Mutations in a nanobody designed against a Pyrobaculum PaREP1 domain protein

The target is a PaREP1 domain containing protein from Pyrobaculum.

Target sequence: MDIVGILRRGDPREIREALAEVHRQKSFSLADSEYFREELKNAARYHAYHIALMSVILPEVEVDEDSVTGLDYRLAKAFKEAAQRCQGLSIAVEDEFFKMVVEELDALLRSLCAQPSVNSV

Starting nanobody, numbered sequentially along the chain: EVQLVESGGGLVQPGGSLRLSCAASGVTLGPTFMGWFRQAPGKGREFVATHFSFGGDGRTNYADSVKGRFTISRDNAGNSVYLQMNSLRAEDTAVYYCLFFEGDLKDPSSSEYYWGQGTQVTVSS

Folding the sequences together gives this model.
């Protein structure tokens, strides 16, 4: 398993499977390295940027909220609403990777809500 | 003025391939994201693929319906994005739109996004 390649591609489904395998093996020393943690955090941050982009263009796009990609669109809707009210995200996720994505989305919200132009979203 | 020109659409049989191109002009800074969306008759516009260009690394995202069949790529020198579409199906029939997003998502007041005019893809036997 090329864990760094998986993290660099940034596909949440591949990352979920890789994280599950890492946890099952317990002897996978890369999982404890700072490099692994930073790459995983970067993967979550870039996926949060994808969701933030979707939130900006949501009025012009149609979403199947029940699909496998439906979580991305549910998060995008929640992010847009949270940004309009300058509140934290109120959506719960079970997936380890998506918990990190939510953390990155909350960081974006704090940054956006510290600036005067955010309230016009 | 930013202008986006899509090309490469056409009529193709199921199982066939097409390569779409989108060229941007009038940009001051290179866009943060480039991407493809599509709109089938009687439906809303839907996400297909995006390419993010932060920190020198490219990151891609795909809709479930196209993953493994479509590949987005970017010409860093030319402000162009491409969509290689393989194993085409009838449900891929749509007008395909290019999206450019320029600026910083952390500062929306300095950020702009632009749609192209679209290119028709028709998959039929």
């Amino acid at each position: 398993m090329d864990i760094v390649g998986i993290l660099r591609r940034g596909d949440p489904r591949e990352i979920r499977e890789a994280l599950a395998e890492v946890h099952r093996q317990k002897s996978f020393s890369l999982a404890d390295s700072e490099y692994f943690r930073e790459e995983l955090k970067n993967a979550a941050r870039y996926h949060a940027y994808h969701i933030a982009l979707m939130s900006v263009i949501l009025p012009e796009v149609e979403v199947d909220e029940d699909s496998v990609t439906g979580l991305d669109y549910r998060l995008a809707k929640a992010f847009k609403e949270a940004a309009q009210r300058c509140q934290g995200l109120s959506i719960a996720v079970e997936d380890e990777f998506f918990k990190m994505v939510v953390e990155e989305l909350d960081a974006l919200l704090r940054s956006l809500c510290a600036q005067p132009s955010v309230n016009s979203v | 003025e930013v202008q986006l020109v899509e090309s490469g659409g056409g009529l193709v049989q199921p199982g066939g391939s097409l390569r779409l191109s989108c060229a941007a002009s009038g940009v001051t800074l290179g866009p943060t994201f480039m991407g493809w969306f599509r709109q089938a008759p009687g439906k809303g516009r839907e996400f297909v693929a995006t390419h993010f260009s932060f920190g020198g690394d490219g990151r891609t995202n795909y809709a479930d319906s196209v993953k493994g069949r479509f590949t987005i790529s970017r010409d860093n020198a030319g402000n162009s994005v491409y969509l290689q579409m393989n194993s085409l199906r009838a449900e891929d029939t749509a007008v395909y739109y290019c999206l450019f997003f320029e600026g910083d998502l952390k500062d929306p007041s300095s950020s702009e996004y632009y749609w192209g005019q679209g290119t028709q893809v028709t998959v039929s036997s």

All structures and binding effects here are model predictions, and experiments might show something different.

1. F33A+Y113F, in CDR1 and CDR3, gave a large predicted loss against the starting sequence. The binder's Phe33 had rested against target Tyr49 and Leu53, and its Tyr113 against target Val56 and Ile57. Alanine removed a whole ring and phenylalanine only a hydroxyl, which makes F33A the likelier cause. However, the variant could not be placed reliably on the target, so its contacts are unknown.

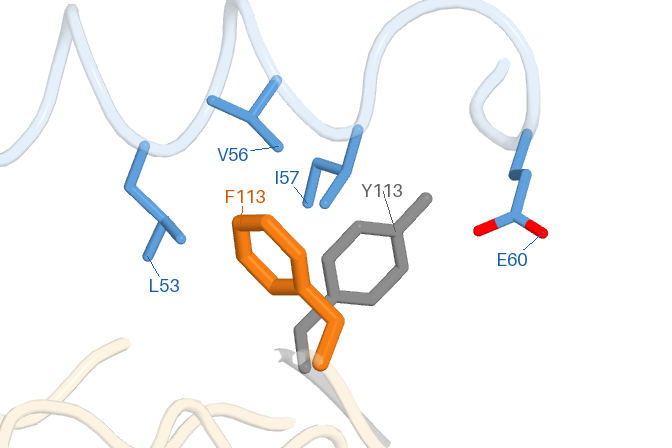
Y113F, laid onto the earlier design's pose near target Leu53, Val56, Ile57 and Glu60, with the old side chain gray, the new one orange and target residues blue. The close-ups each come from a single predicted structure, whose polar contacts are dashed; the text counts only contacts that most of the models share.

2. R59I+D107T, in CDR2 and CDR3, was computed to be unfavorable. The binder's Arg59 had hydrogen-bonded to the backbone of target Arg8 and lain against both Arg8 and Tyr46, whereas isoleucine kept only Tyr46. That bond may have been worth more than the cost of two nearby positive charges. Thr107 also lost the aspartate's marginal contact with target Leu112 and Gln115.

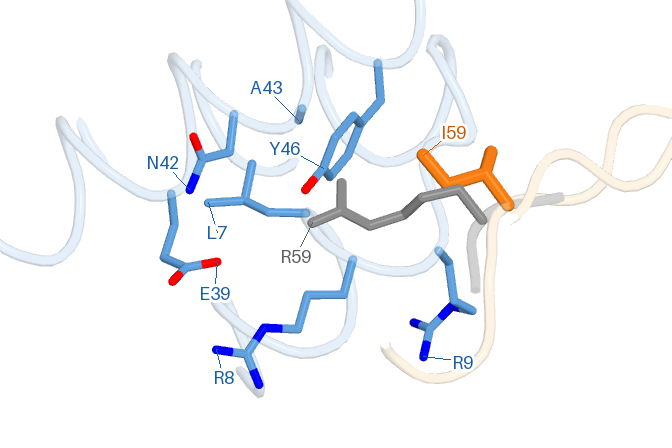
R59I with target Arg8, Tyr46 and their neighbors.

3. F33Y+F52L, in CDR1 and CDR2, produced a predicted gain and became the parent sequence. Tyr33 kept the contact with target Leu53 and traded Tyr49 for His50, which it both leaned on and hydrogen-bonded. Leu52 met target Tyr46, where the phenylalanine had met Tyr49. Tyrosine plausibly suits a site with a polar ring beside a leucine, although the two mutations were not separated.

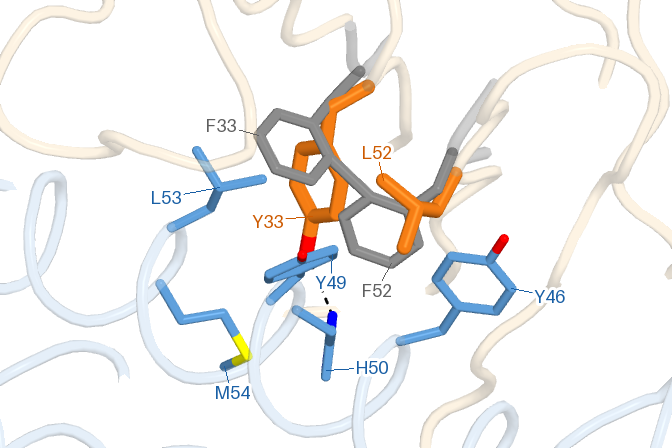
F33Y and F52L with target Tyr46, Tyr49, His50 and Leu53.

4. L52N+D107E, in CDR2 and CDR3, made a poorer predicted binder than the new parent. Asn52 replaced the leucine's nonpolar contact with target Tyr46 by a hydrogen bond to that residue's backbone, and Glu107 lost the aspartate's contact with target Leu112. Burying an amide costs it its water, which one hydrogen bond may not have repaid, but either mutation could have been responsible.

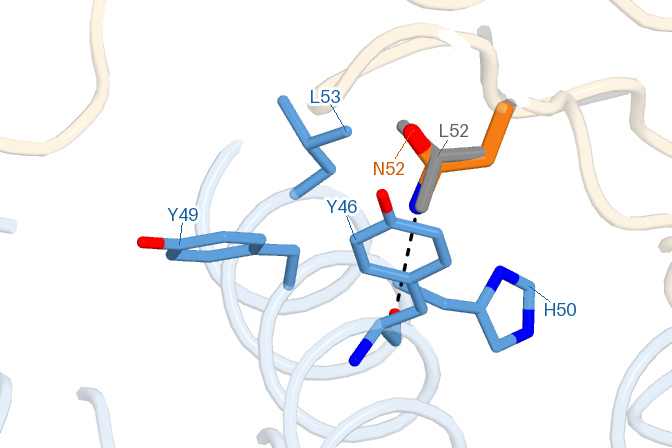
L52N with target Tyr46, Tyr49, His50 and Leu53.

5. G103I, in CDR3, was predicted to boost binding and was carried forward. The glycine had made no lasting contact, while isoleucine reached target Leu53. Nearby, the binder's Leu105 left Leu53 and formed a backbone hydrogen bond to target Tyr49, which Pro108 now also touched. This single mutation probably helped by covering a hydrophobic helix residue and resettling the loop around it.

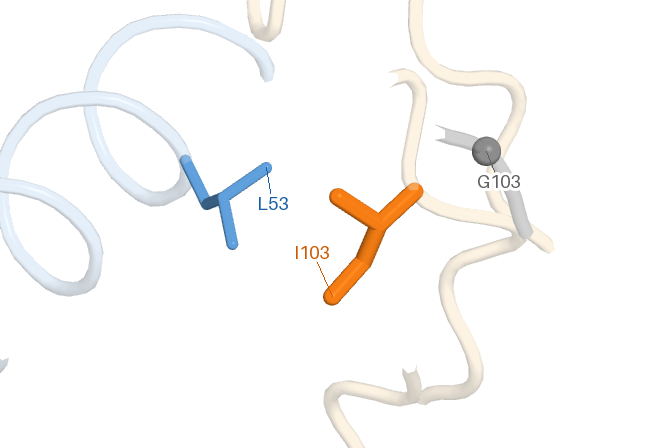
G103I with target Leu53.

6. For Y33F+L99Y, in CDR1 and CDR3, the predicted effect was strongly negative. Phe33 lay against target Tyr49, His50 and Leu53 but could not hydrogen-bond to the histidine. Tyr99 reached target Leu53, where the leucine had only grazed Ile57. Meanwhile, the binder's Ile103 lost Leu53 and its Phe101 lost Ile57, suggesting that crowding by the new ring may have added to the cost of the missing hydroxyl.

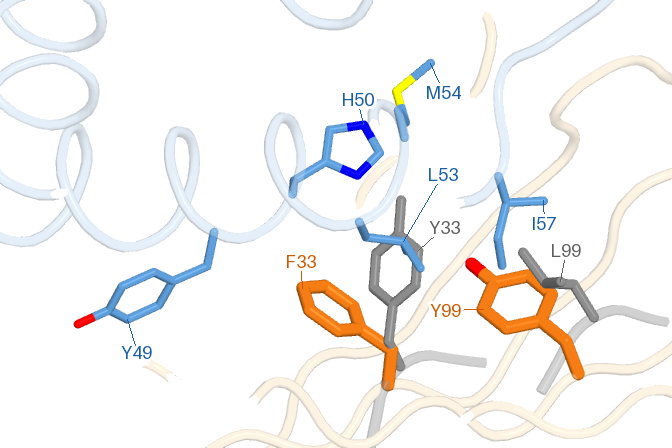
Y33F and L99Y with target Tyr49, His50, Leu53 and Ile57.

7. P108I, in CDR3, left predicted binding about the same and was not kept at this stage. Isoleucine retained the proline's contacts with target Tyr49 and Ala52 and added Leu53. However, the binder's Leu105 lost its backbone hydrogen bond to Tyr49, and Asp107 left target Leu112. The extra hydrophobic contact and these losses may have canceled out.

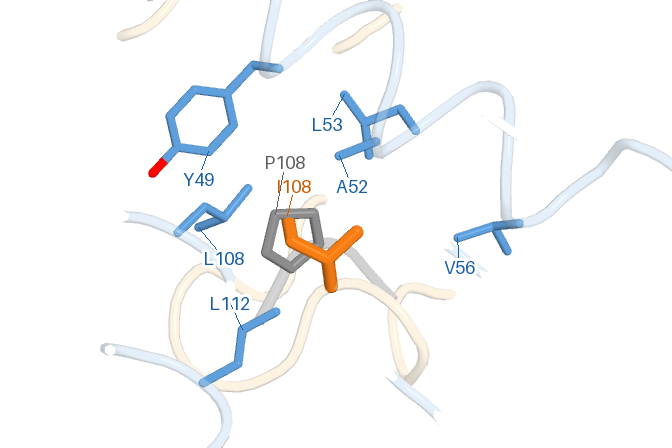
P108I with target Tyr49, Ala52, Leu53 and their neighbors.

8. L52F+G58F+F101S+S109A, two mutations each in CDR2 and CDR3, led to a predicted loss. Phe52 touched target Tyr46 and Tyr49 as the leucine had, and Phe58, like the glycine, only brushed target Arg8. Ser101 kept target Leu53 but gave up Val56 and Ile57, while Ala109 lost a faint contact with Val56. The added rings thus found no new partners while hydrophobic coverage shrank, though no single mutation could be blamed.

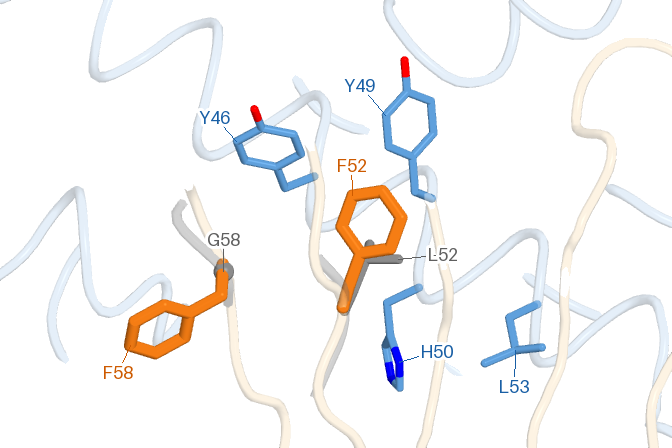
L52F and G58F with target Tyr46, Tyr49, His50 and Leu53.

9. F54L+Y113V, in CDR2 and CDR3, was computed to be roughly neutral, so the parent stayed. Leu54 held target Tyr46 and Tyr49 but no longer reached target Arg45. Val113 kept only target Ile57, dropping the tyrosine's contacts with Val56 and Glu60, including a hydrogen bond to the latter. Smaller hydrophobic side chains apparently preserved the contacts that mattered.

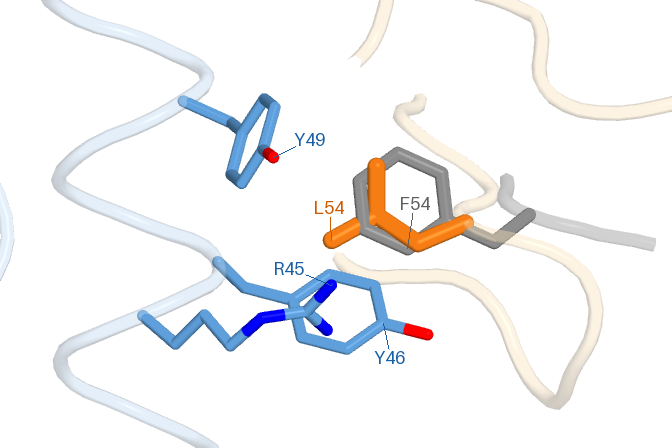
F54L with target Arg45, Tyr46 and Tyr49.

10. F54L+K106A+P108I+Y113V, spanning CDR2 and CDR3, was a better predicted binder and became the parent sequence. Leu54 and Val113 behaved as in variant 9, Ile108 kept target Tyr49 and Ala52, and Ala106 only skimmed target Leu112, like the lysine. In the binder's framework, Phe37 moved from target Val61 to Pro59, Glu46 picked up Val61, and backbone hydrogen bonds to target Glu62 disappeared. Three of the mutations had been neutral in variants 7 and 9, so either K106A or the combination mattered. The local contacts did not explain the gain.

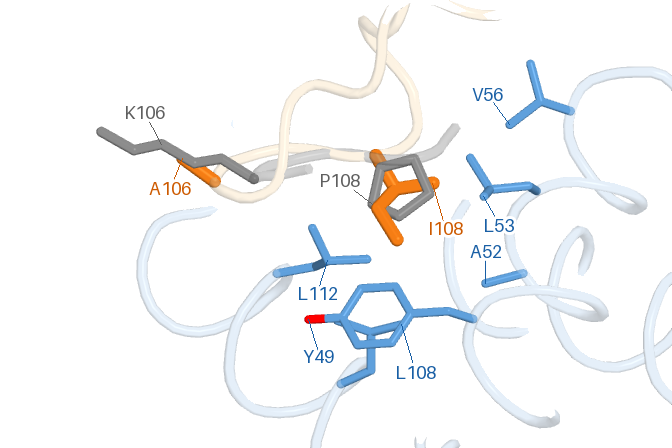
P108I and K106A with target Tyr49, Ala52, Leu112 and their neighbors.

11. L54I+R59Y, both in CDR2, was predicted to diminish binding sharply. Ile54 kept target Tyr46 but lost Tyr49. Tyr59 hydrogen-bonded to target Arg8 and Glu39, yet lacked the arginine's bond to the Arg8 backbone. The whole pose shifted, with the binder's Tyr33 no longer lying against target His50 and its Phe37 leaving Ile57 and Pro59. A stiff ring or a beta-branched side chain may have fit poorly enough to disturb the rest of the interface.

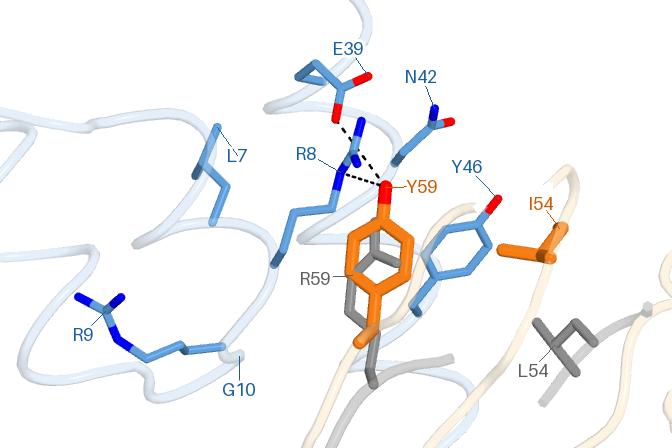
R59Y and L54I with target Arg8, Glu39, Tyr46 and their neighbors.

12. With Y33K+A106V, in CDR1 and CDR3, the predicted loss was large. Lys33 merely grazed target Tyr49, giving up the tyrosine's hydrogen bond to His50 and its contacts with His50 and Leu53. Val106 reached target Gln115, where alanine had skimmed Leu112. A flexible, charged side chain was probably a poor substitute for a ring on this largely nonpolar surface, though the valine may have contributed.

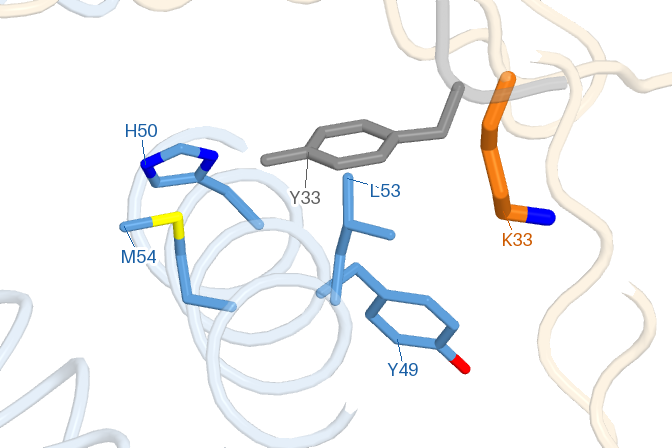
Y33K with target Tyr49, His50, Leu53 and Met54.

13. G55D, in CDR2, made little difference to predicted binding and was not adopted. Where glycine had no stable partner, aspartate formed a salt bridge with target Arg45, and the binder's Leu54 added a backbone hydrogen bond to target Tyr46. Surface salt bridges compete with water, and losing glycine's backbone freedom may have offset any benefit.

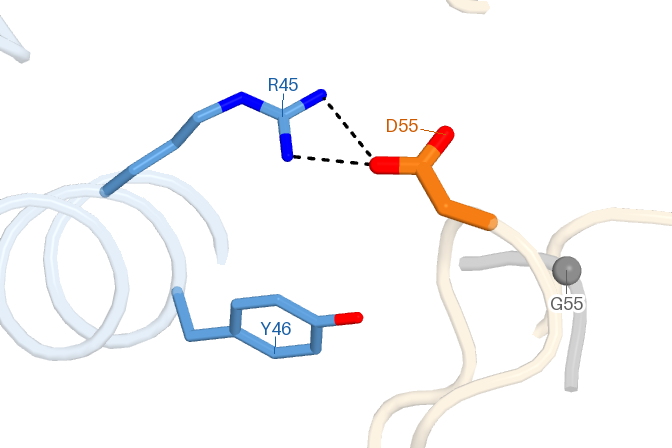
G55D with target Arg45 and Tyr46.

14. The predicted effect of Y33G, in CDR1, was negative. Glycine lost the hydrogen bond to target His50 and the contacts with His50 and Leu53, and new backbone bonding between binder Arg45 and target Glu60 did not make up for it. As the only lone mutation at position 33, this was the most direct evidence for the tyrosine's value.

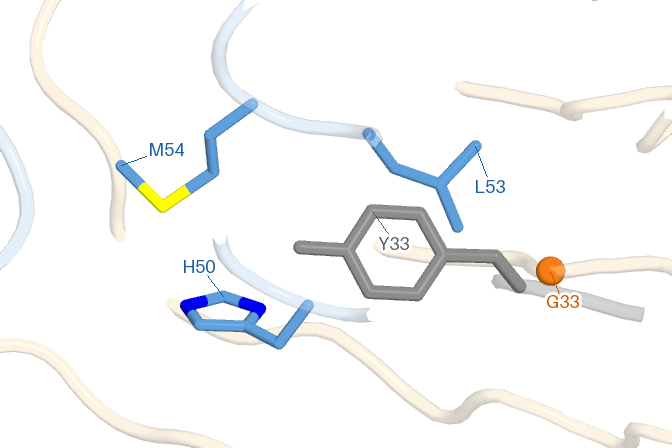
Y33G with target His50, Leu53 and Met54.

15. S111D, in CDR3, was computed to be unfavorable. Neither serine nor aspartate stayed in touch with the target, so local contacts offered no explanation. The binder's framework did rearrange: Phe37 swapped target Pro59 for Val61, Glu46 lost Val61, Phe47 lost target Met54, and the backbone bonds to target Glu62 returned. An indirect effect of the new charge is possible.

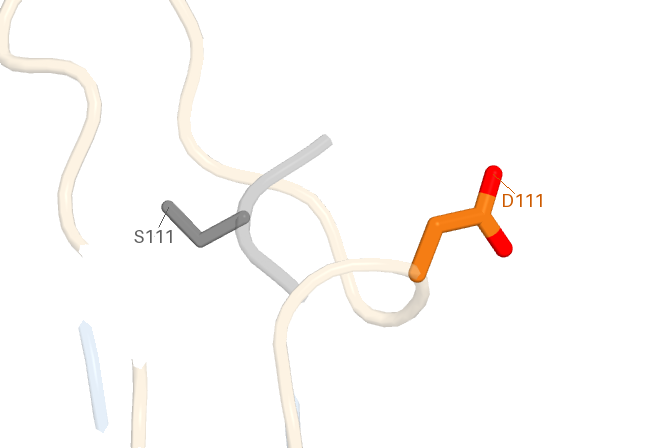
S111D, with the old binder laid onto the new pose and no target residue close enough to draw.

16. F101K+S109I, both in CDR3, gave no clear predicted gain or loss, and the parent was retained. Lys101 still touched target Leu53, presumably through its aliphatic stem, but lost the phenylalanine's contact with Val56. Ile109 settled against Val56, which the serine had scarcely reached, so one position may have covered for the other.

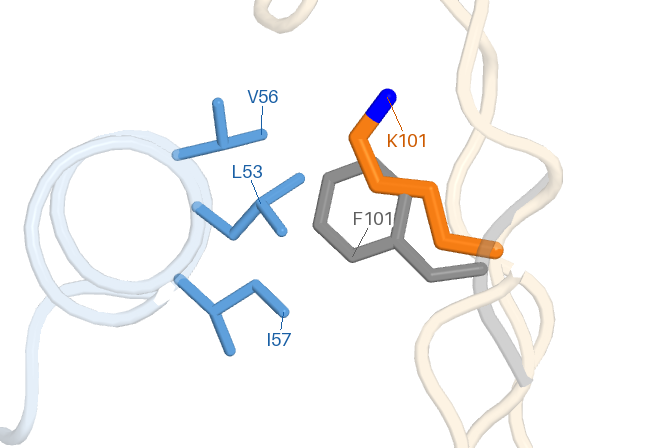
F101K with target Leu53, Val56 and Ile57.

The best design was variant 10, a far better predicted binder than the start, with a confidently modelled interface. It carried F33Y+F52L+F54L+G103I+K106A+P108I+Y113V.

Final sequence: EVQLVESGGGLVQPGGSLRLSCAASGVTLGPTYMGWFRQAPGKGREFVATHLSLGGDGRTNYADSVKGRFTISRDNAGNSVYLQMNSLRAEDTAVYYCLFFEIDLADISSSEVYWGQGTQVTVSS

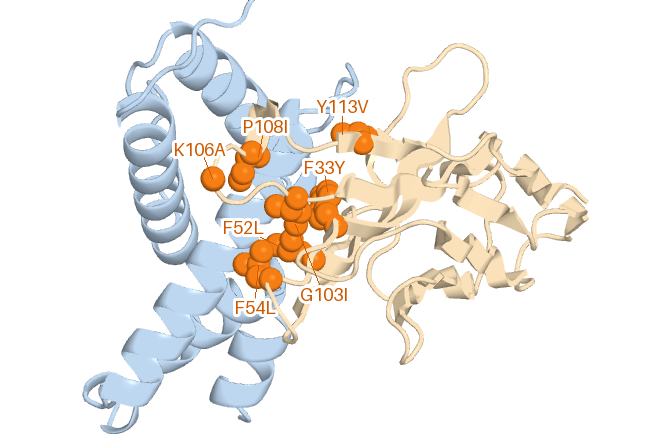
The final complex, with the target pale blue, the binder pale orange and side chains that differ from the start shown as orange spheres.

Overall, the predictions favored hydrophobic coverage of the target helix running from Tyr46 to Val56, and of Ile57 just beyond it. On the binder, that meant leucines at 52 and 54 against the target's two tyrosines, Phe101 and Ile103 against Leu53, Leu105 and Ile108 against Tyr49, and Leu99, Val113 and Trp115 around Ile57. Positions 54, 108 and 113 tolerated more than one nonpolar or aromatic side chain.

The best-supported individual choices were isoleucine at 103 and tyrosine at 33, whose ring met target Leu53 while its hydroxyl could bond to His50. Arginine was favored at 59, where it reached the backbone of target Arg8, although both replacements came with a second mutation. The binder's framework also contributed, with Phe37 on target Ile57, Phe47 and Asn61 at His50, and Asp64 and Lys67 forming salt bridges with target Arg13, Asp11 and Glu14, but these positions were never varied.

The predictions argued against removing the ring at 33 or placing aspartate at 111, and less directly against asparagine at 52 or tyrosine at 99. An extra salt bridge to target Arg45 brought no predicted benefit.